Engineer: The target is UPF0235 protein EVA20_04915, from Actinomycetota.

Target sequence: MVTTAREQRIQRNGFYHDRVPEFTITVRAKPGASRPRIGGAHGEPPELIVAVRETAASGRANAAIETAIATEFGIPPSMVDIRAGHAGRQKTVALYVPDGAAAQATLDRLLASGDD

Starting binder sequence: RSFLRNVRRILRRILARGGAGAAADEDRYTAESLLELMENFRPRTARERREYRRYRAGLRRYLA

This is the structural model for those sequences.
Amino acid sequence: MVTTAREQRIQRNGFYHDRVPEFTITVRAKPGASRPRIGGAHGEPPELIVAVRETAASGRANAAIETAIATEFGIPPSMVDIRAGHAGRQKTVALYVPDGAAAQATLDRLLASGDD
Amino acid sequence: RSFLRNVRRILRRILARGGAGAAADEDRYTAESLLELMENFRPRTARERREYRRYRAGLRRYLA
Repeated sequence: MVTTAREQRIQRNGFYHDRVPEFTITVRAKPGASRPRIGGAHGEPPELIVAVRETAASGRANAAIETAIATEFGIPPSMVDIRAGHAGRQKTVALYVPDGAAAQATLDRLLASGDD
Repeated sequence: RSFLRNVRRILRRILARGGAGAAADEDRYTAESLLELMENFRPRTARERREYRRYRAGLRRYLA
């Protein structure tokens, strides 16, 4: 049975609005990483780990985070918008997507993918 | 709310570039994506309905 993003196991990350095509996620940013990656979960409730080479000091980390997210969700970078936490490691990010269930499935896969 | 504000922001950026340069193909895909997304948006206030119509018209003109 496929459940809606709102109902899926109460993952506590990912919410698709019922009248706007917006999927909101919580991200844990790791700027200045030697090995860039997107995947894995940080904390409780889980935040999606996004590690980028760009440092916070360079001013380029947020754009790199948006691009990494856009790539994994298969959408243009302009459809990814950091809503809160621009200066912090915990960020609230909006994705504009036509299918909330597909977006939730992608998020769930990424959250599960960080362990070796 | 935030969706229509973001549509406005993206549309203004696309129009400023005017379909020129290396970003022209990407801008076209972005405009098409926004029109699709707007079909999933349900405006609820007079302001939202007005902005929706305005931005949809702007995107359509760009793609024409």

Where does the binder sit?

Analyst: On a largely nonpolar patch of loops and strand. Binder F3 and L37 both meet target P21 and Y96, L34 rests on target M79, and R42, R44 and E48 gather around target R19. Structures and binding outcomes here are all computed, with nothing measured.

Engineer: The first round is Y29W, in the binder's second helix, where the tyrosine has no steady target contact. What happens?

Analyst: It is expected to enhance affinity and becomes the current lead. W29 lies against target G74, I75 and P76, and binder E26 reaches target P77, although contacts with target S78, M79 and R19 are lost elsewhere. The larger ring probably spans a gap that tyrosine leaves open.

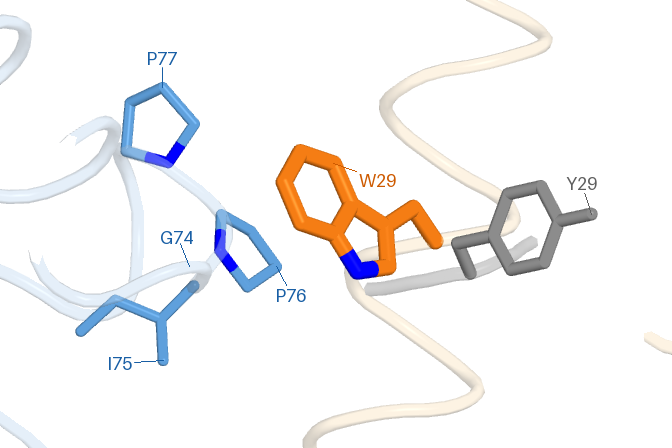
Y29W beside target G74, I75, P76 and P77, with the old side chain gray, the new one orange and target residues blue. In every panel, a dashed line is a polar contact in that particular model; the text counts only contacts that most of the models share.

Engineer: In the same helix, L34 rests on target M79. What about L34F?

Analyst: Predicted affinity decreases, so leucine stays. F34 still meets M79, but neighboring contacts shift, and binder N40 loses its hydrogen bond to the backbone of target P98. The ring may fit this spot poorly.

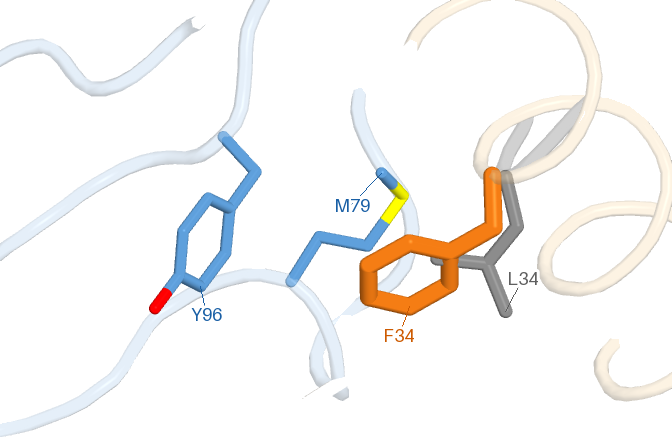
L34F with target M79 and Y96.

Engineer: Next is S2T+E36R+L37F+F41M. S2 has no steady contact, E36 touches target P98, L37 sits among target P21, Y96, V97 and P98, and F41 meets target V20.

Analyst: This is predicted to be severely damaging and is dropped. No reliable binding arrangement emerges, so there are no new contacts to read. Disturbing the nonpolar packing at 37 and 41 is a plausible cause, but the mutations cannot be separated.

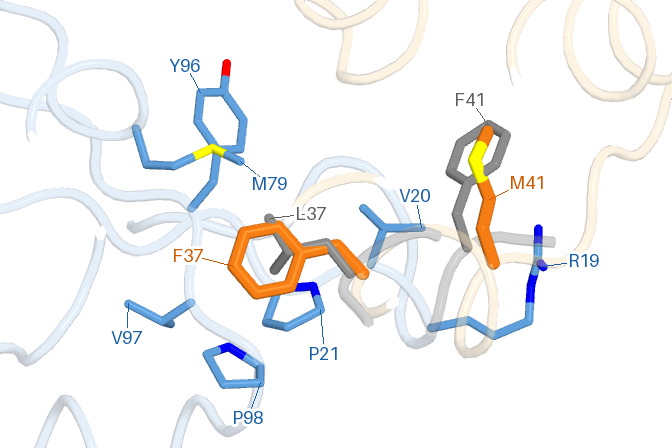
L37F and F41M with target residues including V20, P21, Y96 and P98.

Engineer: How does L34V fare, with a smaller side chain facing target M79?

Analyst: Computed binding goes down, and the current lead stands. Valine still touches M79, so the contacts alone don't explain it. With phenylalanine also falling short, the position may prefer something leucine-sized.

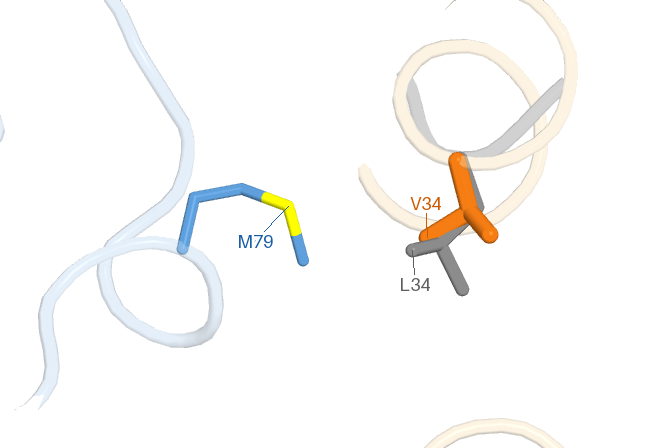
L34V with target M79.

Engineer: In the current lead, loop residue R42 only grazes target R19. What does R42Q do?

Analyst: It is predicted to be tolerated, with no real gain, and is not kept. Glutamine grazes R19 too, suggesting that the charge contributes little in this design.

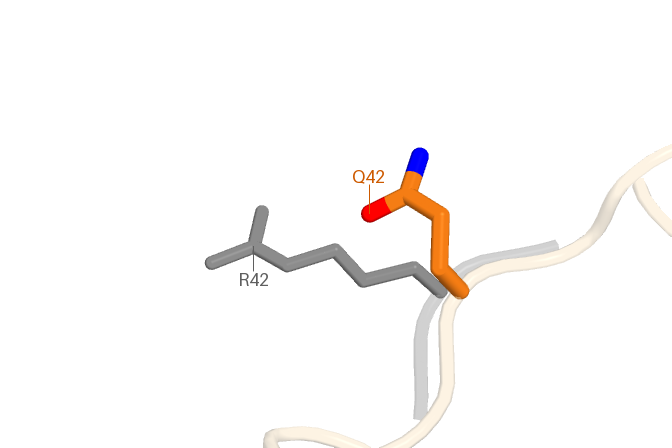
R42Q, with no target residue near enough to draw.

Engineer: N40, at the end of the second helix, hydrogen-bonds to the backbone of target P98. And N40V?

Analyst: The predicted effect is positive, so it joins the current lead. V40 packs against target P21, and the backbone of binder R42 gains a hydrogen bond to target R19. Beside these prolines, nonpolar packing seems worth more than the asparagine's bond.

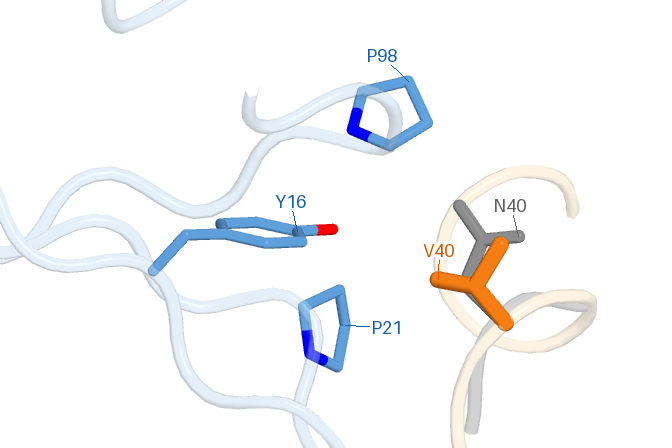
N40V with target Y16, P21 and P98.

Engineer: Now N6H+S33H+R42M. N6, in the first helix, packs and hydrogen-bonds with target Y96. S33 touches target P76, and R42 has that backbone bond to R19.

Analyst: Predicted affinity increases, and all three carry forward. H6 keeps the Y96 packing and bonds to the backbone of target S78. H33 lies against target I75, P76 and M79 and bonds to the Y96 backbone, while binder T30 reaches P76. M42 only brushes R19. Histidine's ability to both pack and hydrogen-bond may explain the gain, though no mutation is isolated.

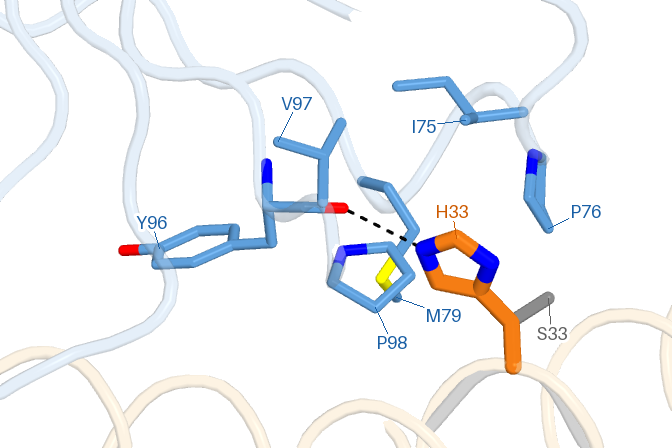
S33H with target I75, P76, M79, Y96, V97 and P98.

Engineer: L59, in the third helix, makes no lasting target contact. Does L59A matter?

Analyst: Computed binding holds level, so the current lead is unchanged. A59 also stays off the target. Binder S2 gains a hydrogen bond to target R83 and H6 touches target D81, without evident benefit.

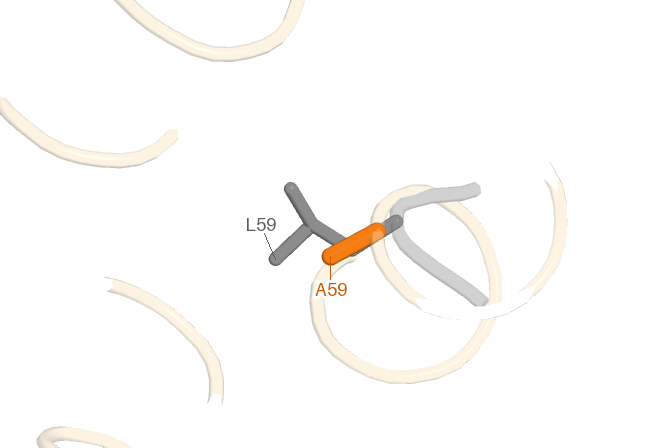
L59A, with no target residue close enough to show.

Engineer: What about A23F+H33Y+E51D? Only H33 engages the target, through I75, P76, M79 and the Y96 backbone.

Analyst: The predicted effect is neutral, and the set is left behind. Y33 keeps those contacts and adds target P98, while binder T30 loses P76. F23 and D51 stay clear of the target. Either polar ring appears to suit position 33.

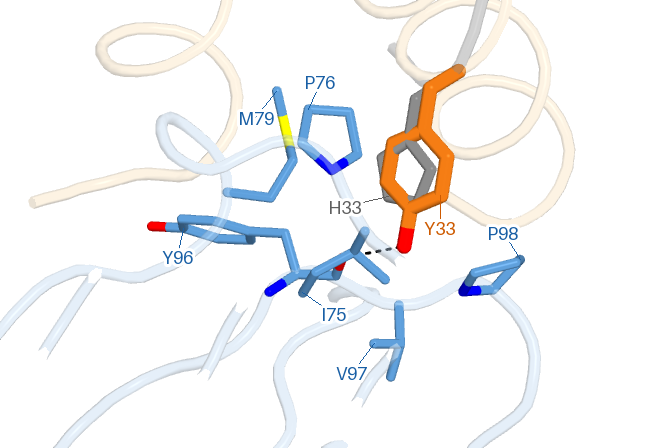
H33Y with target I75, P76, M79, Y96, V97 and P98.

Engineer: Then S2P+M42R+Y52V. S2 and Y52 lack steady contacts, and M42 brushes target R19.

Analyst: The combination is predicted to be advantageous and becomes the current lead. The restored R42 packs on R19 and hydrogen-bonds to it through its backbone. P2 skims target R83 and Y96, and V52 has no steady contact. Binder I10 also gains target M79, and V40 gains P98. Closer seating across the site may be the reason, but no single mutation can take the credit.

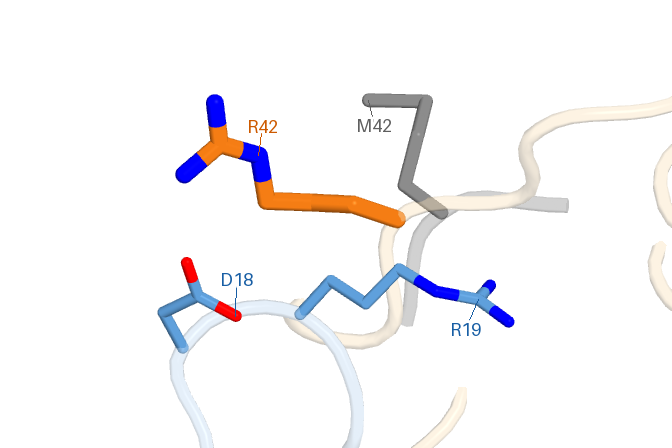
M42R with target D18 and R19.

Engineer: Consider F3L+L37M+R42E. F3 covers target V20, P21 and Y96, L37 meets P21, Y96, V97 and P98, and R42 holds R19.

Analyst: This is expected to reduce affinity sharply, so it is discarded. L3 and E42 keep their predecessors' partners, but M37 loses V97 and P98. Thinner packing at 37 may be responsible, though losing the ring at 3 or reversing the charge at 42 could also matter.

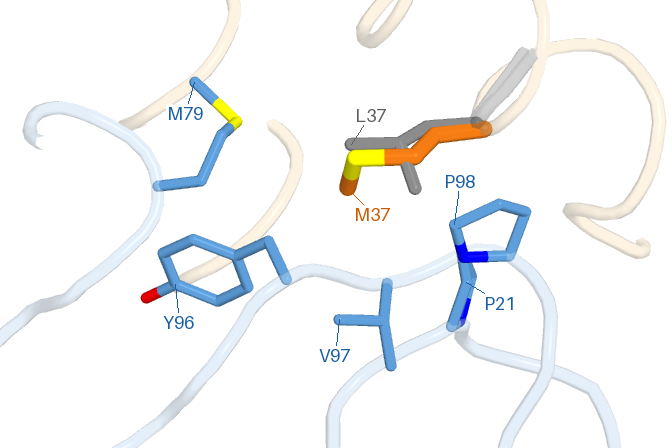
L37M with target P21, M79, Y96, V97 and P98.

Engineer: E36 leans on target P98. What happens when E36D shortens it?

Analyst: Predicted affinity barely moves, and glutamate stays. Aspartate still reaches P98, so the extra length seems unnecessary.

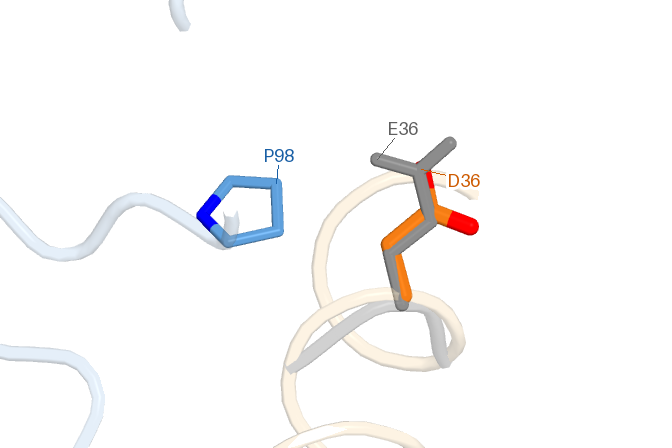
E36D with target P98.

Engineer: E39R reverses a charge in the second helix, where E39 has no steady target partner.

Analyst: It is predicted to be tolerated but brings no gain and is not adopted. R39 finds no partner either, which probably explains the indifference.

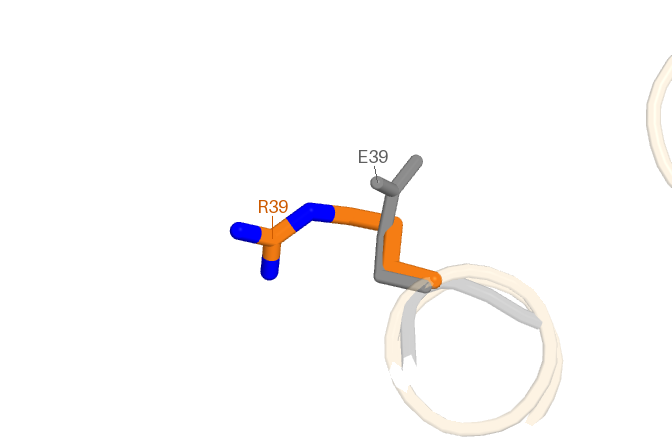
E39R, with no target residue within drawing range.

Engineer: Next comes E32N+L34I+R54E+L59A. Of these positions, only L34 touches the target, at M79.

Analyst: Computed binding goes up, and all four enter the current lead. I34 still rests on M79 and the others stay off the target, so the contacts don't explain the gain. Isoleucine fits the idea of a leucine-sized residue here, but it is not tested alone, and L59A by itself was neutral.

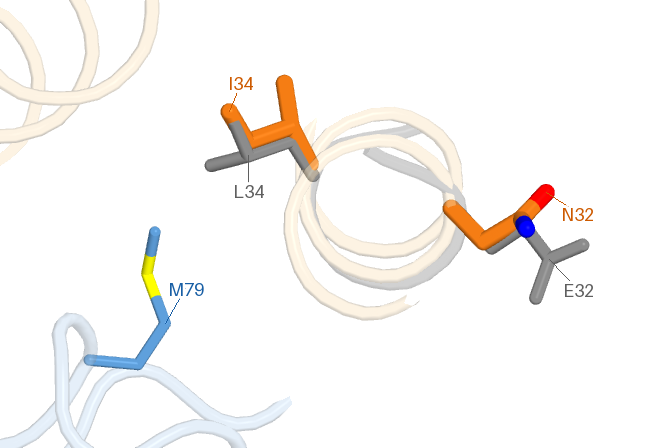
L34I and E32N with target M79.

Engineer: E26, in the second helix, touches target P77. What does E26N do?

Analyst: The predicted effect is negligible, so the current lead stays. N26 loses steady contact with P77, suggesting that this outlying contact is dispensable.

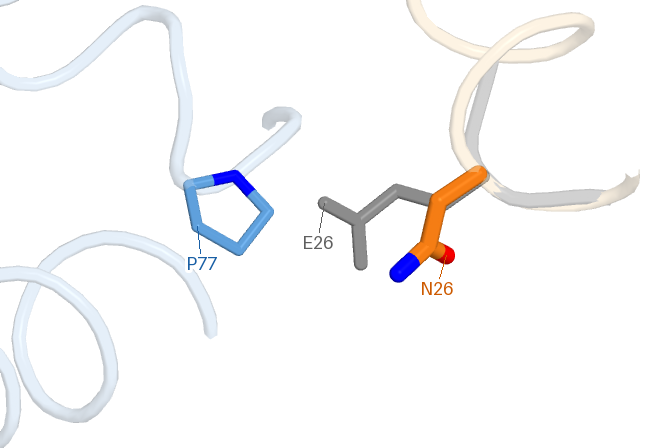
E26N with target P77.

Engineer: Now E36R+L37K+R42K+E48D. E36 touches target P98, L37 fills its spot among P21, Y96, V97 and P98, R42 holds target R19, and E48 forms a salt bridge with R19.

Analyst: Predicted affinity decreases steeply, and none of it is kept. The binder adopts a different pose, with K37 bonding to the backbone of target G114 and the other three lacking steady contacts. A charge at 37 would be costly to bury in the original nonpolar spot, though the lost R19 contacts may share the blame.

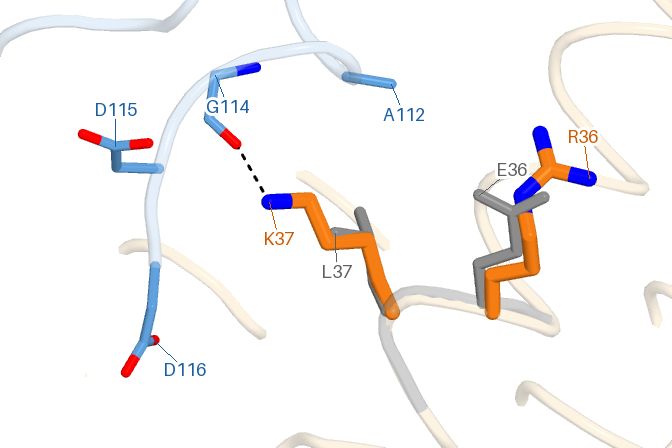
L37K and E36R with target A112, G114, D115 and D116, the old binder laid onto the new pose.

Engineer: And P2W+E26S+R44Y? P2 now rests on target R83, and E26 on P77. R44, in the loop, packs against target R19 despite their like charges.

Analyst: The predicted effect is negative, so the set is dropped. W2 still meets R83, S26 loses P77, and Y44 packs on R19, as binder F41 now does too. The contacts offer no clear cause: the like-charge pairing is gone, and losing P77 was harmless with E26N.

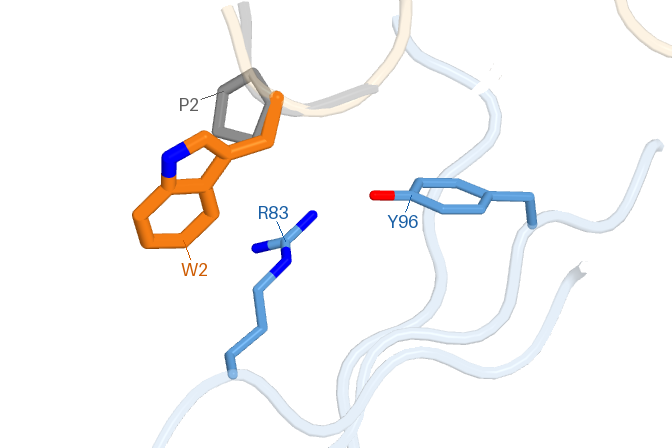
P2W with target R83 and Y96.

Engineer: Which design comes out best overall?

Analyst: The current lead, carrying S2P+N6H+Y29W+E32N+S33H+L34I+N40V+Y52V+R54E+L59A. Its predicted binding is far better than the starting design's, and its interface is modelled with confidence.

Final binder sequence: RPFLRHVRRILRRILARGGAGAAADEDRWTANHILELMEVFRPRTARERREVREYRAGARRYLA

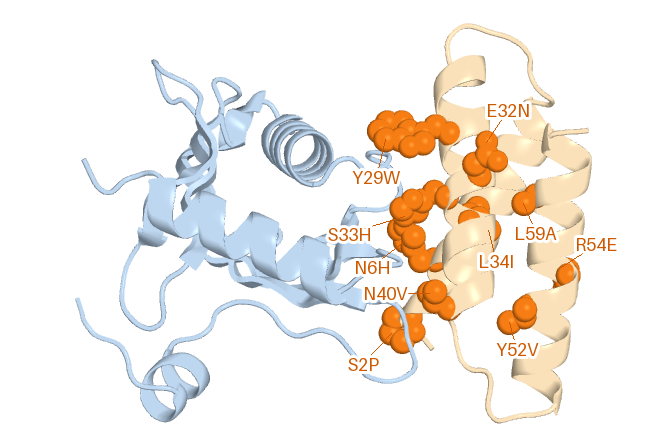
The whole final complex, with the target pale blue, the binder pale orange and side chains that differ from the start as orange spheres.

Engineer: So what does this target want from a binder?

Analyst: The predictions favor a nonpolar center, with binder F3, L37, V40 and F41 covering target V20, P21 and the stretch from Y96 to P98. They also favor tryptophan at 29 against target G74 to P76. That and valine at 40 are the gains traced to single mutations.

Position 33 suits histidine or tyrosine, rings that pack while bonding to the target's Y96 backbone, and histidine at 6 plays a similar role at target S78 and Y96. Position 34 suits leucine or isoleucine against target M79. At target R19, the best design uses the backbone of R42, packing from R44 and a salt bridge from E48, while binder positions 26, 39 and 59 look forgiving.

The predictions argue against phenylalanine or valine at 34, and for caution about replacing L37. Every large predicted loss includes a mutation there, though always alongside others.